Biochemist: The target is a bacterial methylated-DNA-[protein]-cysteine S-methyltransferase DNA binding domain-containing protein: MNARPGGGAQPHDRPNQETDVAPARSPRPAARSPRSFGSRVYGLVRRIPRGRVVSYGGVAAMLGSPRAARGVGYALSALGPETNVPWWRVVNRNGEISIKGDPALAALQRSLLKKEGVSFSRAGRIDWTRFGWRGPRGGASA

The starting binder is a nanobody, numbered sequentially rather than by an antibody scheme: EVQLVESGGGVVQPGGSLRLSCVASRIDVRNSVIAWYRQTPGNQRDWLATIVNEDLTEYADSVKGRFTVSRDNAKNTVYLQMNSLRPEDTALYYCRDVLNNYWGQGTLVTVSS

The predicted pose of the binder on its target:
């Protein structure tokens, strides 16, 4: 029996391979999929600890679909504003928040990460060695 | 429906200061993400600053150190304090409710001798 992911709100974002910021807005329904990719994205992203980050590609890889980084971005962009999914903890592979789509949503993401203690270099990059999350390393599924 | 009304624009000399106001209705700024933008003719709107719930703020590099965003929850108002104004700050200034994607009508700031 699979737990249903919570979530009312979805980010608004246009994901690509390196796409970064996933603005939050209402979830897009996946009514016909019993285990939608988006649902699996949300479940994994909820496990990212406060003050840690993962790339879109990292999320995709942890889900067994390493080429699906765009799909991760799309799923996160479908989240609404009252979501409990910590979408702001997902950044691009360079540790950057993209301002290309929506700079105000990028600013929101930066603010949320700073509140969690994540720091940015002058170039706007997050240090992966300090803040990267390596996934749920066997703890949940040994 | 969200309504945002900007005010406080006017004419000011270089080096001067202005405070813009964004009065909101039908939302509570305490729980909202409000951003300031500006626009010159023929150009897209440029993001300037965002205030997030709990007074987390972010600024565009072009205004960092000169502009400050703040809010007054009792008046349901977000402010943009603009200091050390330059002629290139001349623009129409908007506030935006980021999550609902609603824009105010704008207030004009002119910086000239």
């Amino acid at each position: 029996m699979n737990a249903r992911p919570g979530g009312g709100a979805q980010p608004h974002d246009r994901p690509n391979q390196e796409t970064d910021v996933a603005p939050a807005r209402s979830p897009r329904p996946a009514a016909r999929s019993p285990r939608s990719f988006g649902s699996r994205v949300y479940g994994l992203v909820r496990r990212i600890p406060r003050g840690r980050v993962v790339s879109y590609g990292g999320v995709a890889a942890m889900l067994g679909s390493p080429r699906a980084a765009r799909g991760v971005g799309y799923a996160l962009s479908a989240l609404g504003p009252e979501t409990n999914v910590p979408w702001w903890r997902v950044v691009n592979r360079n540790g950057e928040i993209s301002i290309k789509g929506d700079p105000a949503l990028a600013a929101l993401q930066r603010s949320l990460l700073k509140k969690e203690g994540v720091s940015f270099s002058r170039a706007g990059r997050i240090d992966w060695t300090r803040f990267g999350w390596r996934g749920p390393r066997g703890g949940a599924s040994a | 429906e969200v309504q945002l009304v900007e005010s406080g624009g006017g004419v000011v000399q270089p080096g001067g200061s202005l405070r813009l106001s964004c009065v909101a209705s039908r939302i509570d700024v305490r729980n909202s993400v409000i951003a300031w933008y500006r626009q010159t003719p023929g150009n897209q709107r440029d993001w300037l600053a965002t205030i997030v719930n709990e007074d987390l703020t972010e600024y565009a590099d072009s205004v960092k150190g000169r502009f400050t965003v703040s809010r007054d929850n009792a008046k349901n108002t977000v402010y943009l304090q603009m200091n050390s104004l330059r002629p290139e700050d001349t623009a129409l200034y908007y506030c935006r409710d980021v999550l609902n994607n609603y824009w105010g009508q704008g207030t004009l700031v002119t910086v000239s001798s």

Where does it sit?

Structural biologist: Mainly along the target's helix from Pro103 to Lys115, which offers a hydrophobic patch around Ala104, Leu105 and Leu108, with acidic Asp102 on one side and basic Arg110, Lys114 and Lys115 on the other. All structures and outcomes here are computed, not measured, and real binding may differ.

Biochemist: Round one changes the binder's Leu56 to Ser and Asn100 to Glu. Leu56, in CDR2, rests on the target's Ser111 and Lys115; Asn100, in CDR3, has no steady contact. Does the grip weaken or strengthen?

Structural biologist: Neither, the predicted grip is essentially unchanged. The pose is uncertain, and the starting design remains the running best.

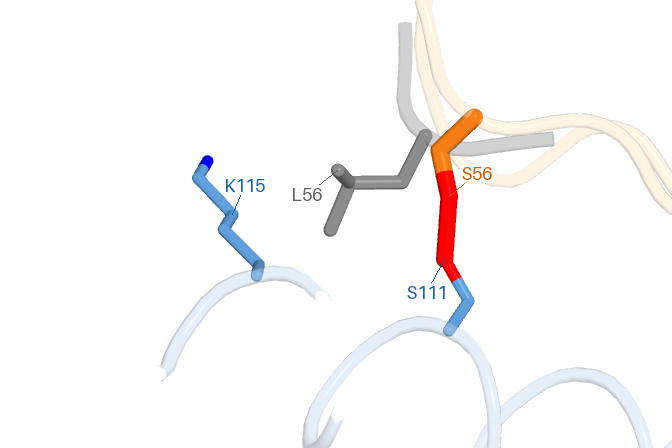
Leu56 to Ser beside Ser111 and Lys115, with the old side chain gray, the new one orange and target residues blue. These views use one predicted model apiece and draw its polar contacts as dashes; the discussion ignores those that don't recur across predictions.

Biochemist: Would you expect Leu56 to Ile with Asn100 to Leu, at those same positions, to loosen the hold?

Structural biologist: Yes, the modelled hold loosens. Without a reliable pose, I cannot say which mutation is responsible.

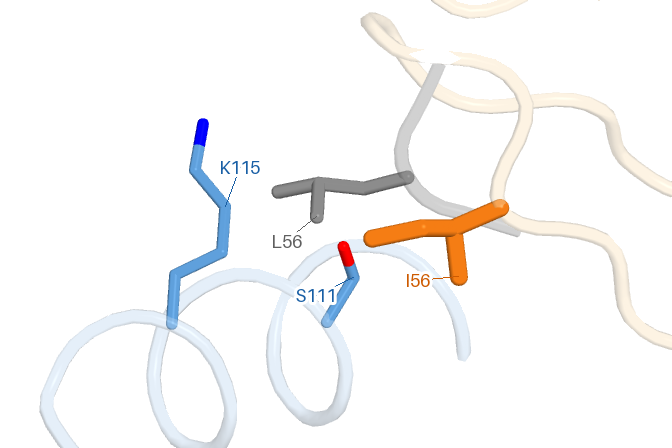
Leu56 to Ile beside the target's Ser111 and Lys115.

Biochemist: Glu58, in CDR2, touches the target's Ala107 and forms salt bridges with Arg110 and Lys114. Does the Glu58 to Tyr variant lose affinity?

Structural biologist: Yes, predicted affinity is lost. Its placement is unclear, but neutral tyrosine cannot make those salt bridges, which may matter.

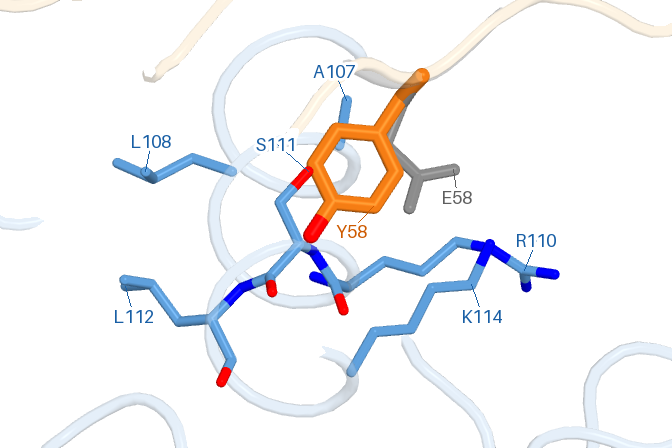
Glu58 to Tyr, overlaid on the earlier pose, near the target's Ala107, Arg110 and Lys114.

Biochemist: In CDR3, Val98 lies against the target's Ala104 and Leu105, and Leu99 against Pro81. Is Val98 to Leu with Leu99 to Tyr an upgrade?

Structural biologist: No, a predicted downgrade. Both side chains grow, but there are no trustworthy contacts to show crowding.

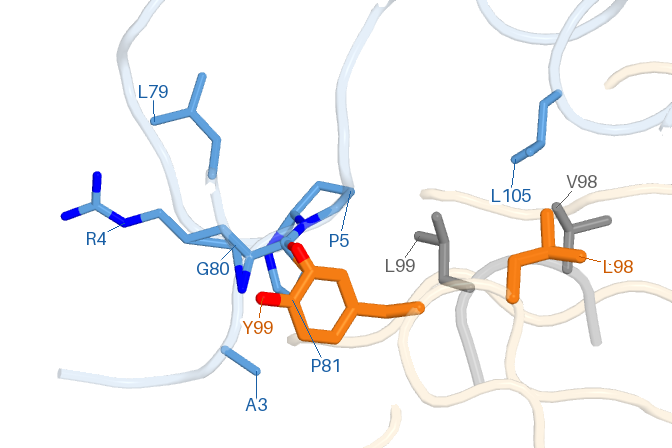
Val98 to Leu and Leu99 to Tyr near the target's Pro81 and Leu105.

Biochemist: What does Val98 to Gly, at that Ala104 and Leu105 contact, do to the grip?

Structural biologist: It weakens it in the model, leaving the pose unresolved. Glycine removes the side chain, plausibly giving up hydrophobic packing.

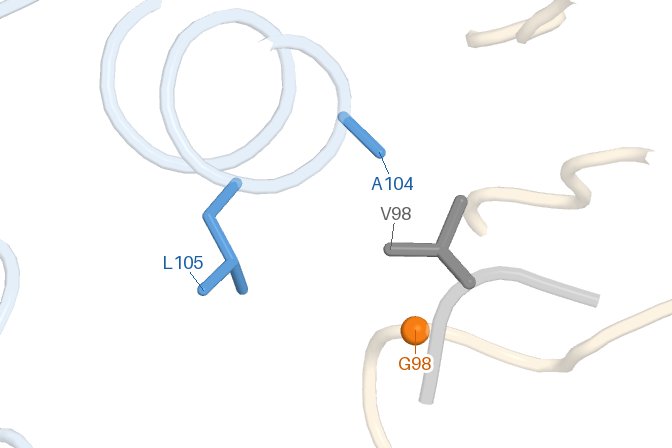
Val98 to Gly beside the target's Ala104 and Leu105.

Biochemist: Would Glu58 to Asp with Leu99 to Tyr, changing the salt bridge partner and the Pro81 contact, loosen the hold?

Structural biologist: Yes, it is expected to loosen. No dependable structure emerges to separate their effects.

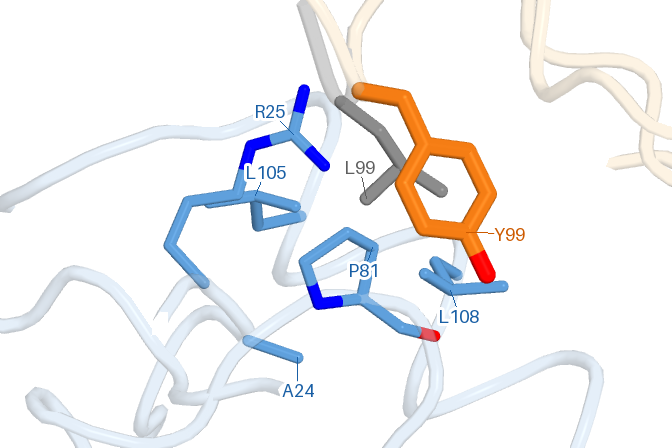
Leu99 to Tyr, overlaid on the earlier pose, near the target's Pro81, Leu105 and Leu108.

Biochemist: Next come Val98 to Lys, on the hydrophobic patch, and Asn101 to Gln, at a CDR3 position with no steady contact. Is affinity lost?

Structural biologist: Yes, computed affinity falls. Burying a charge there could be costly, though the pose is doubtful and two things change.

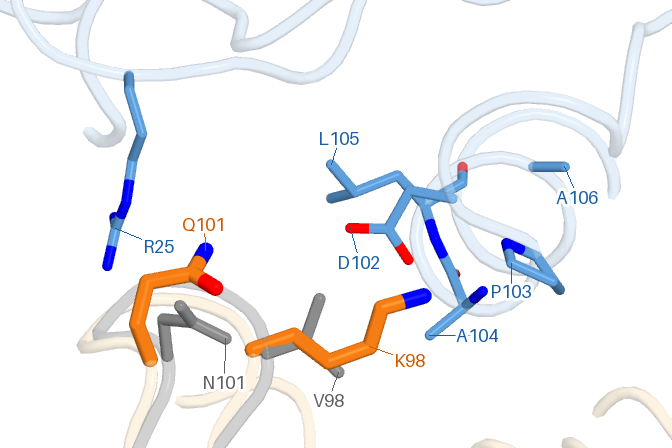
Val98 to Lys and Asn101 to Gln, overlaid on the earlier pose, near the target's Asp102, Ala104 and Leu105.

Biochemist: Is Leu99 to Phe alone, at the Pro81 contact, an upgrade?

Structural biologist: No, a modelled downgrade. Aromatic rings often pack well on proline, but this variant finds no convincing pose, so the cause stays open.

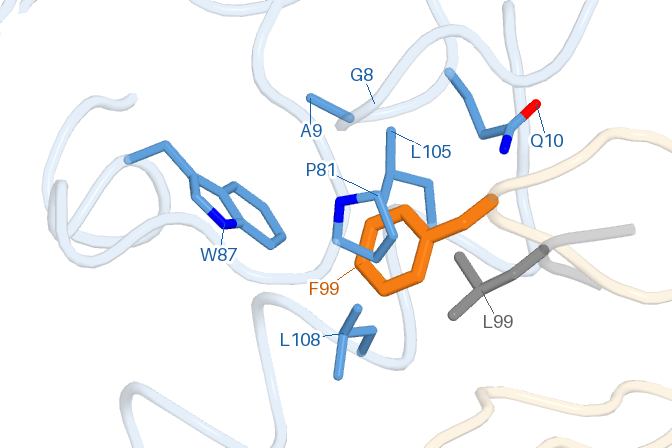
Leu99 to Phe near the target's Pro81, Trp87, Leu105 and Leu108.

Biochemist: Take Leu99 to Ile, again at Pro81, with Asn101 to Gln, which replaces a noncontacting residue. Weaker or stronger?

Structural biologist: Predicted weaker, with no firm placement. Every replacement of Leu99 so far accompanies a loss, hinting that its shape matters, though only phenylalanine stands alone.

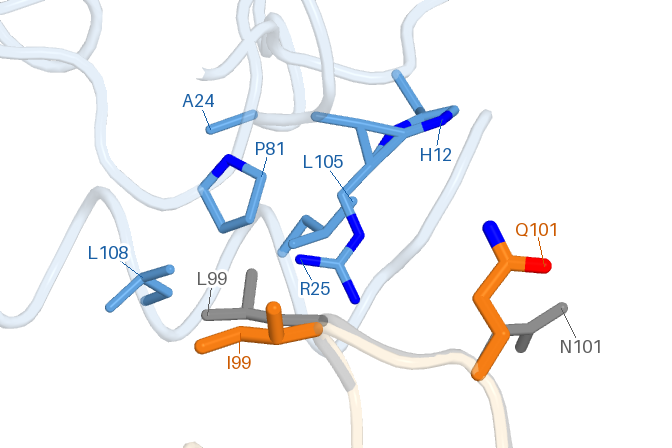
Leu99 to Ile and Asn101 to Gln, overlaid on the earlier pose, near the target's Pro81, Leu105 and Leu108.

Biochemist: Arg96, in CDR3, forms a salt bridge with the target's Asp102. Would you expect Arg96 to Ile to loosen the hold?

Structural biologist: Yes, the computed hold loosens. The geometry is uncertain, but Asp102 presumably loses its charged partner.

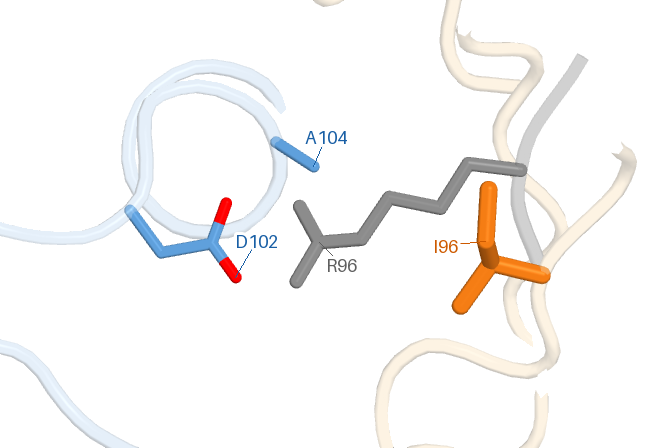
Arg96 to Ile beside the target's Asp102 and Ala104.

Biochemist: Val52, in CDR2, leans on the target's Leu108. Does Val52 to Leu lose affinity?

Structural biologist: Yes, it is predicted to. The extra carbon may not fit, although no clear pose confirms that.

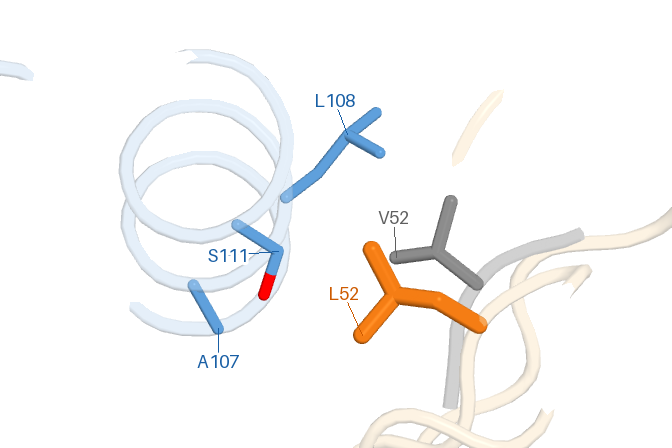
Val52 to Leu near the target's Ala107, Leu108 and Ser111.

Biochemist: Is Glu58 to Asp by itself, at the salt bridges to Arg110 and Lys114, an upgrade?

Structural biologist: No, an expected downgrade, with the binder's position unsettled. Aspartate keeps the charge but is shorter. Alongside the tyrosine result, that suggests this pose needs both charge and reach.

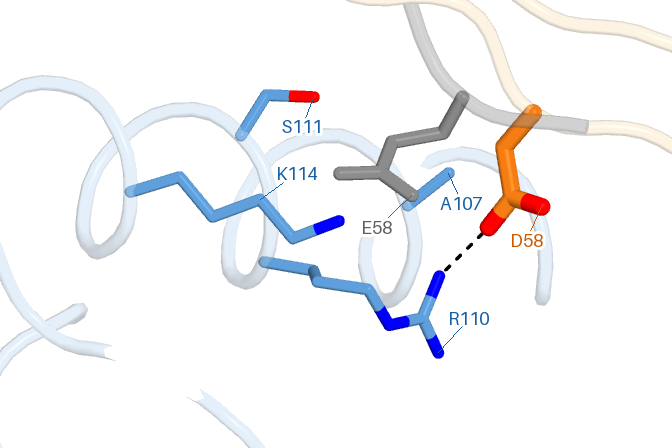
Glu58 to Asp near the target's Arg110 and Lys114.

Biochemist: Asn100 still has no steady partner. Does Asn100 to Trp weaken or strengthen the grip?

Structural biologist: It strengthens the predicted grip and becomes the running best. The pose shifts, and Trp100 settles against the target's loop residues Pro81 and Glu82. Its broad ring probably reaches surface that asparagine cannot. The earlier glutamate and leucine here come with other mutations, so they make imperfect comparisons.

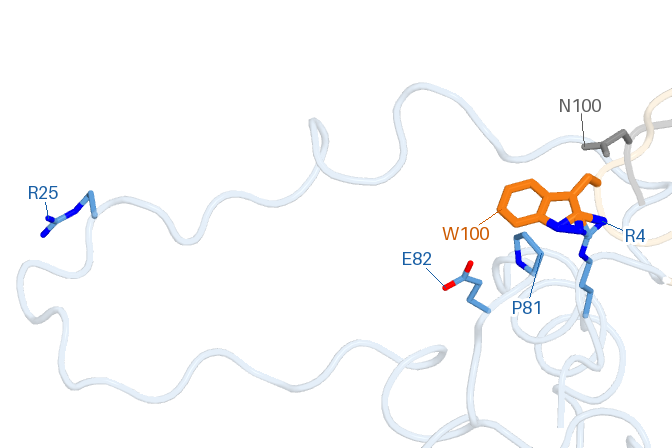
Asn100 to Trp near the target's Pro81 and Glu82.

Biochemist: With Trp100 kept, would Val98 to Met, against Ala104 and Leu105, loosen the hold?

Structural biologist: Yes, the predicted hold loosens greatly. No credible pose remains to explain why, and Val98 stays.

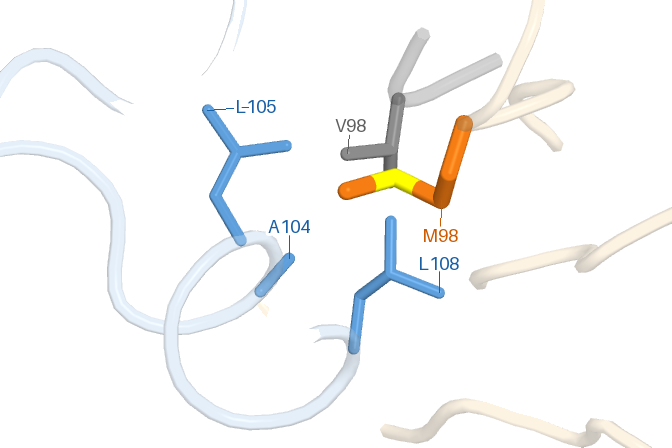
Val98 to Met near the target's Ala104, Leu105 and Leu108.

Biochemist: Now the Trp100 design takes Asn31 to Lys and Leu56 to Pro. Asn31, in CDR1, has no steady contact, and Leu56 touches only the target's Ser111. Does it lose affinity?

Structural biologist: No, it gains predicted affinity, and both mutations join the running best. Lys31 only grazes the target's Lys115, and Pro56 has no lasting contact, but the pose shifts again. The binder's Asn53 gains a hydrogen bond to Ser111, Asp55 a salt bridge with Lys114, and Val98 packing against Leu108. Meanwhile Trp47 leaves the target's Ala104, Val52 leaves Leu108, and Glu58 leaves Ala107. The benefit seems indirect. Proline restricts the backbone and might reshape CDR2, but neither mutation can be credited alone.

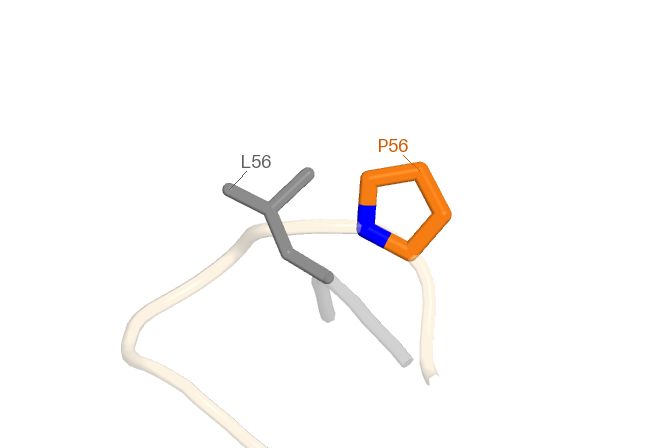
Leu56 to Pro, with the old binder overlaid on the new pose and no target residue close enough to draw.

Biochemist: In that design, Val98 touches the target's Ala104, Leu105 and Leu108. Is Val98 to Met an upgrade here?

Structural biologist: Yes, a predicted upgrade, and it is kept. Met98 touches the same residues. The binder's Lys31 gains a backbone hydrogen bond to Lys115, framework Tyr37 packs against Asp102, and Glu54 replaces Asn53 in hydrogen bonding to Ser111. The same mutation is strongly disfavored before Lys31 and Pro56 arrive, so I infer that the shifted pose accommodates a long, flexible side chain that the earlier one cannot.

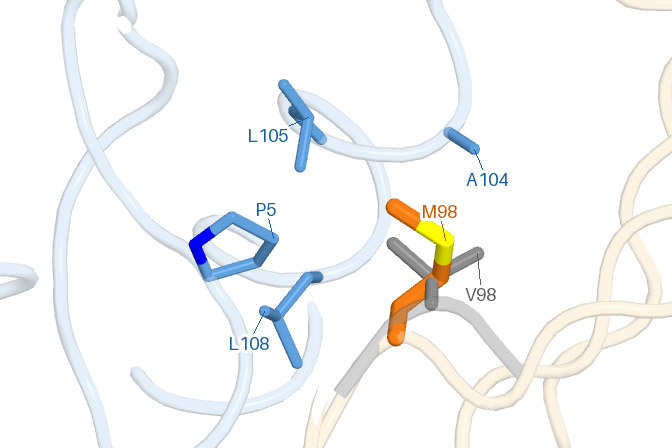
Val98 to Met near the target's Pro5, Ala104, Leu105 and Leu108.

Biochemist: Which design is best overall?

Structural biologist: That one, carrying Lys31, Pro56, Met98 and Trp100. It is predicted to bind far better than the start, with moderate confidence in its interface: EVQLVESGGGVVQPGGSLRLSCVASRIDVRKSVIAWYRQTPGNQRDWLATIVNEDPTEYADSVKGRFTVSRDNAKNTVYLQMNSLRPEDTALYYCRDMLWNYWGQGTLVTVSS

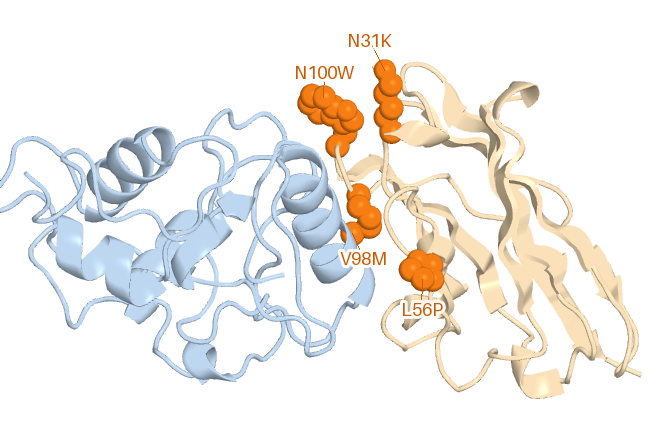
The final complex, with the target pale blue, the binder pale orange and side chains that differ from the start as orange spheres.

Biochemist: So what does this target want from a binder?

Structural biologist: The predictions favor a hydrophobic center with matched charges on either side. The binder's Val33, Met98 and Leu99 cover the target's Leu108, Met98 also covers Ala104 and Leu105, and Trp47 rests on Pro103. A large aromatic residue at binder position 100 extends the interface to Glu82.

On one flank, the target's Asp102 suits a positive partner, Arg96, supported by a hydrogen bond from Tyr37. On the other, Arg110 and Lys114 suit an acid: Glu58 initially, Asp55 in the final pose. The binder's Glu54 and Lys31 add hydrogen bonds to Ser111 and Lys115, respectively.

In the starting pose, the predictions argue against losing Arg96's charge, shortening or neutralizing Glu58, enlarging Val52, removing Val98's side chain or putting phenylalanine at 99. Those variants have uncertain poses, so the reasons are tentative. At position 98, the favored size depends on the rest of the binder: methionine is preferred only with Lys31 and Pro56 in place.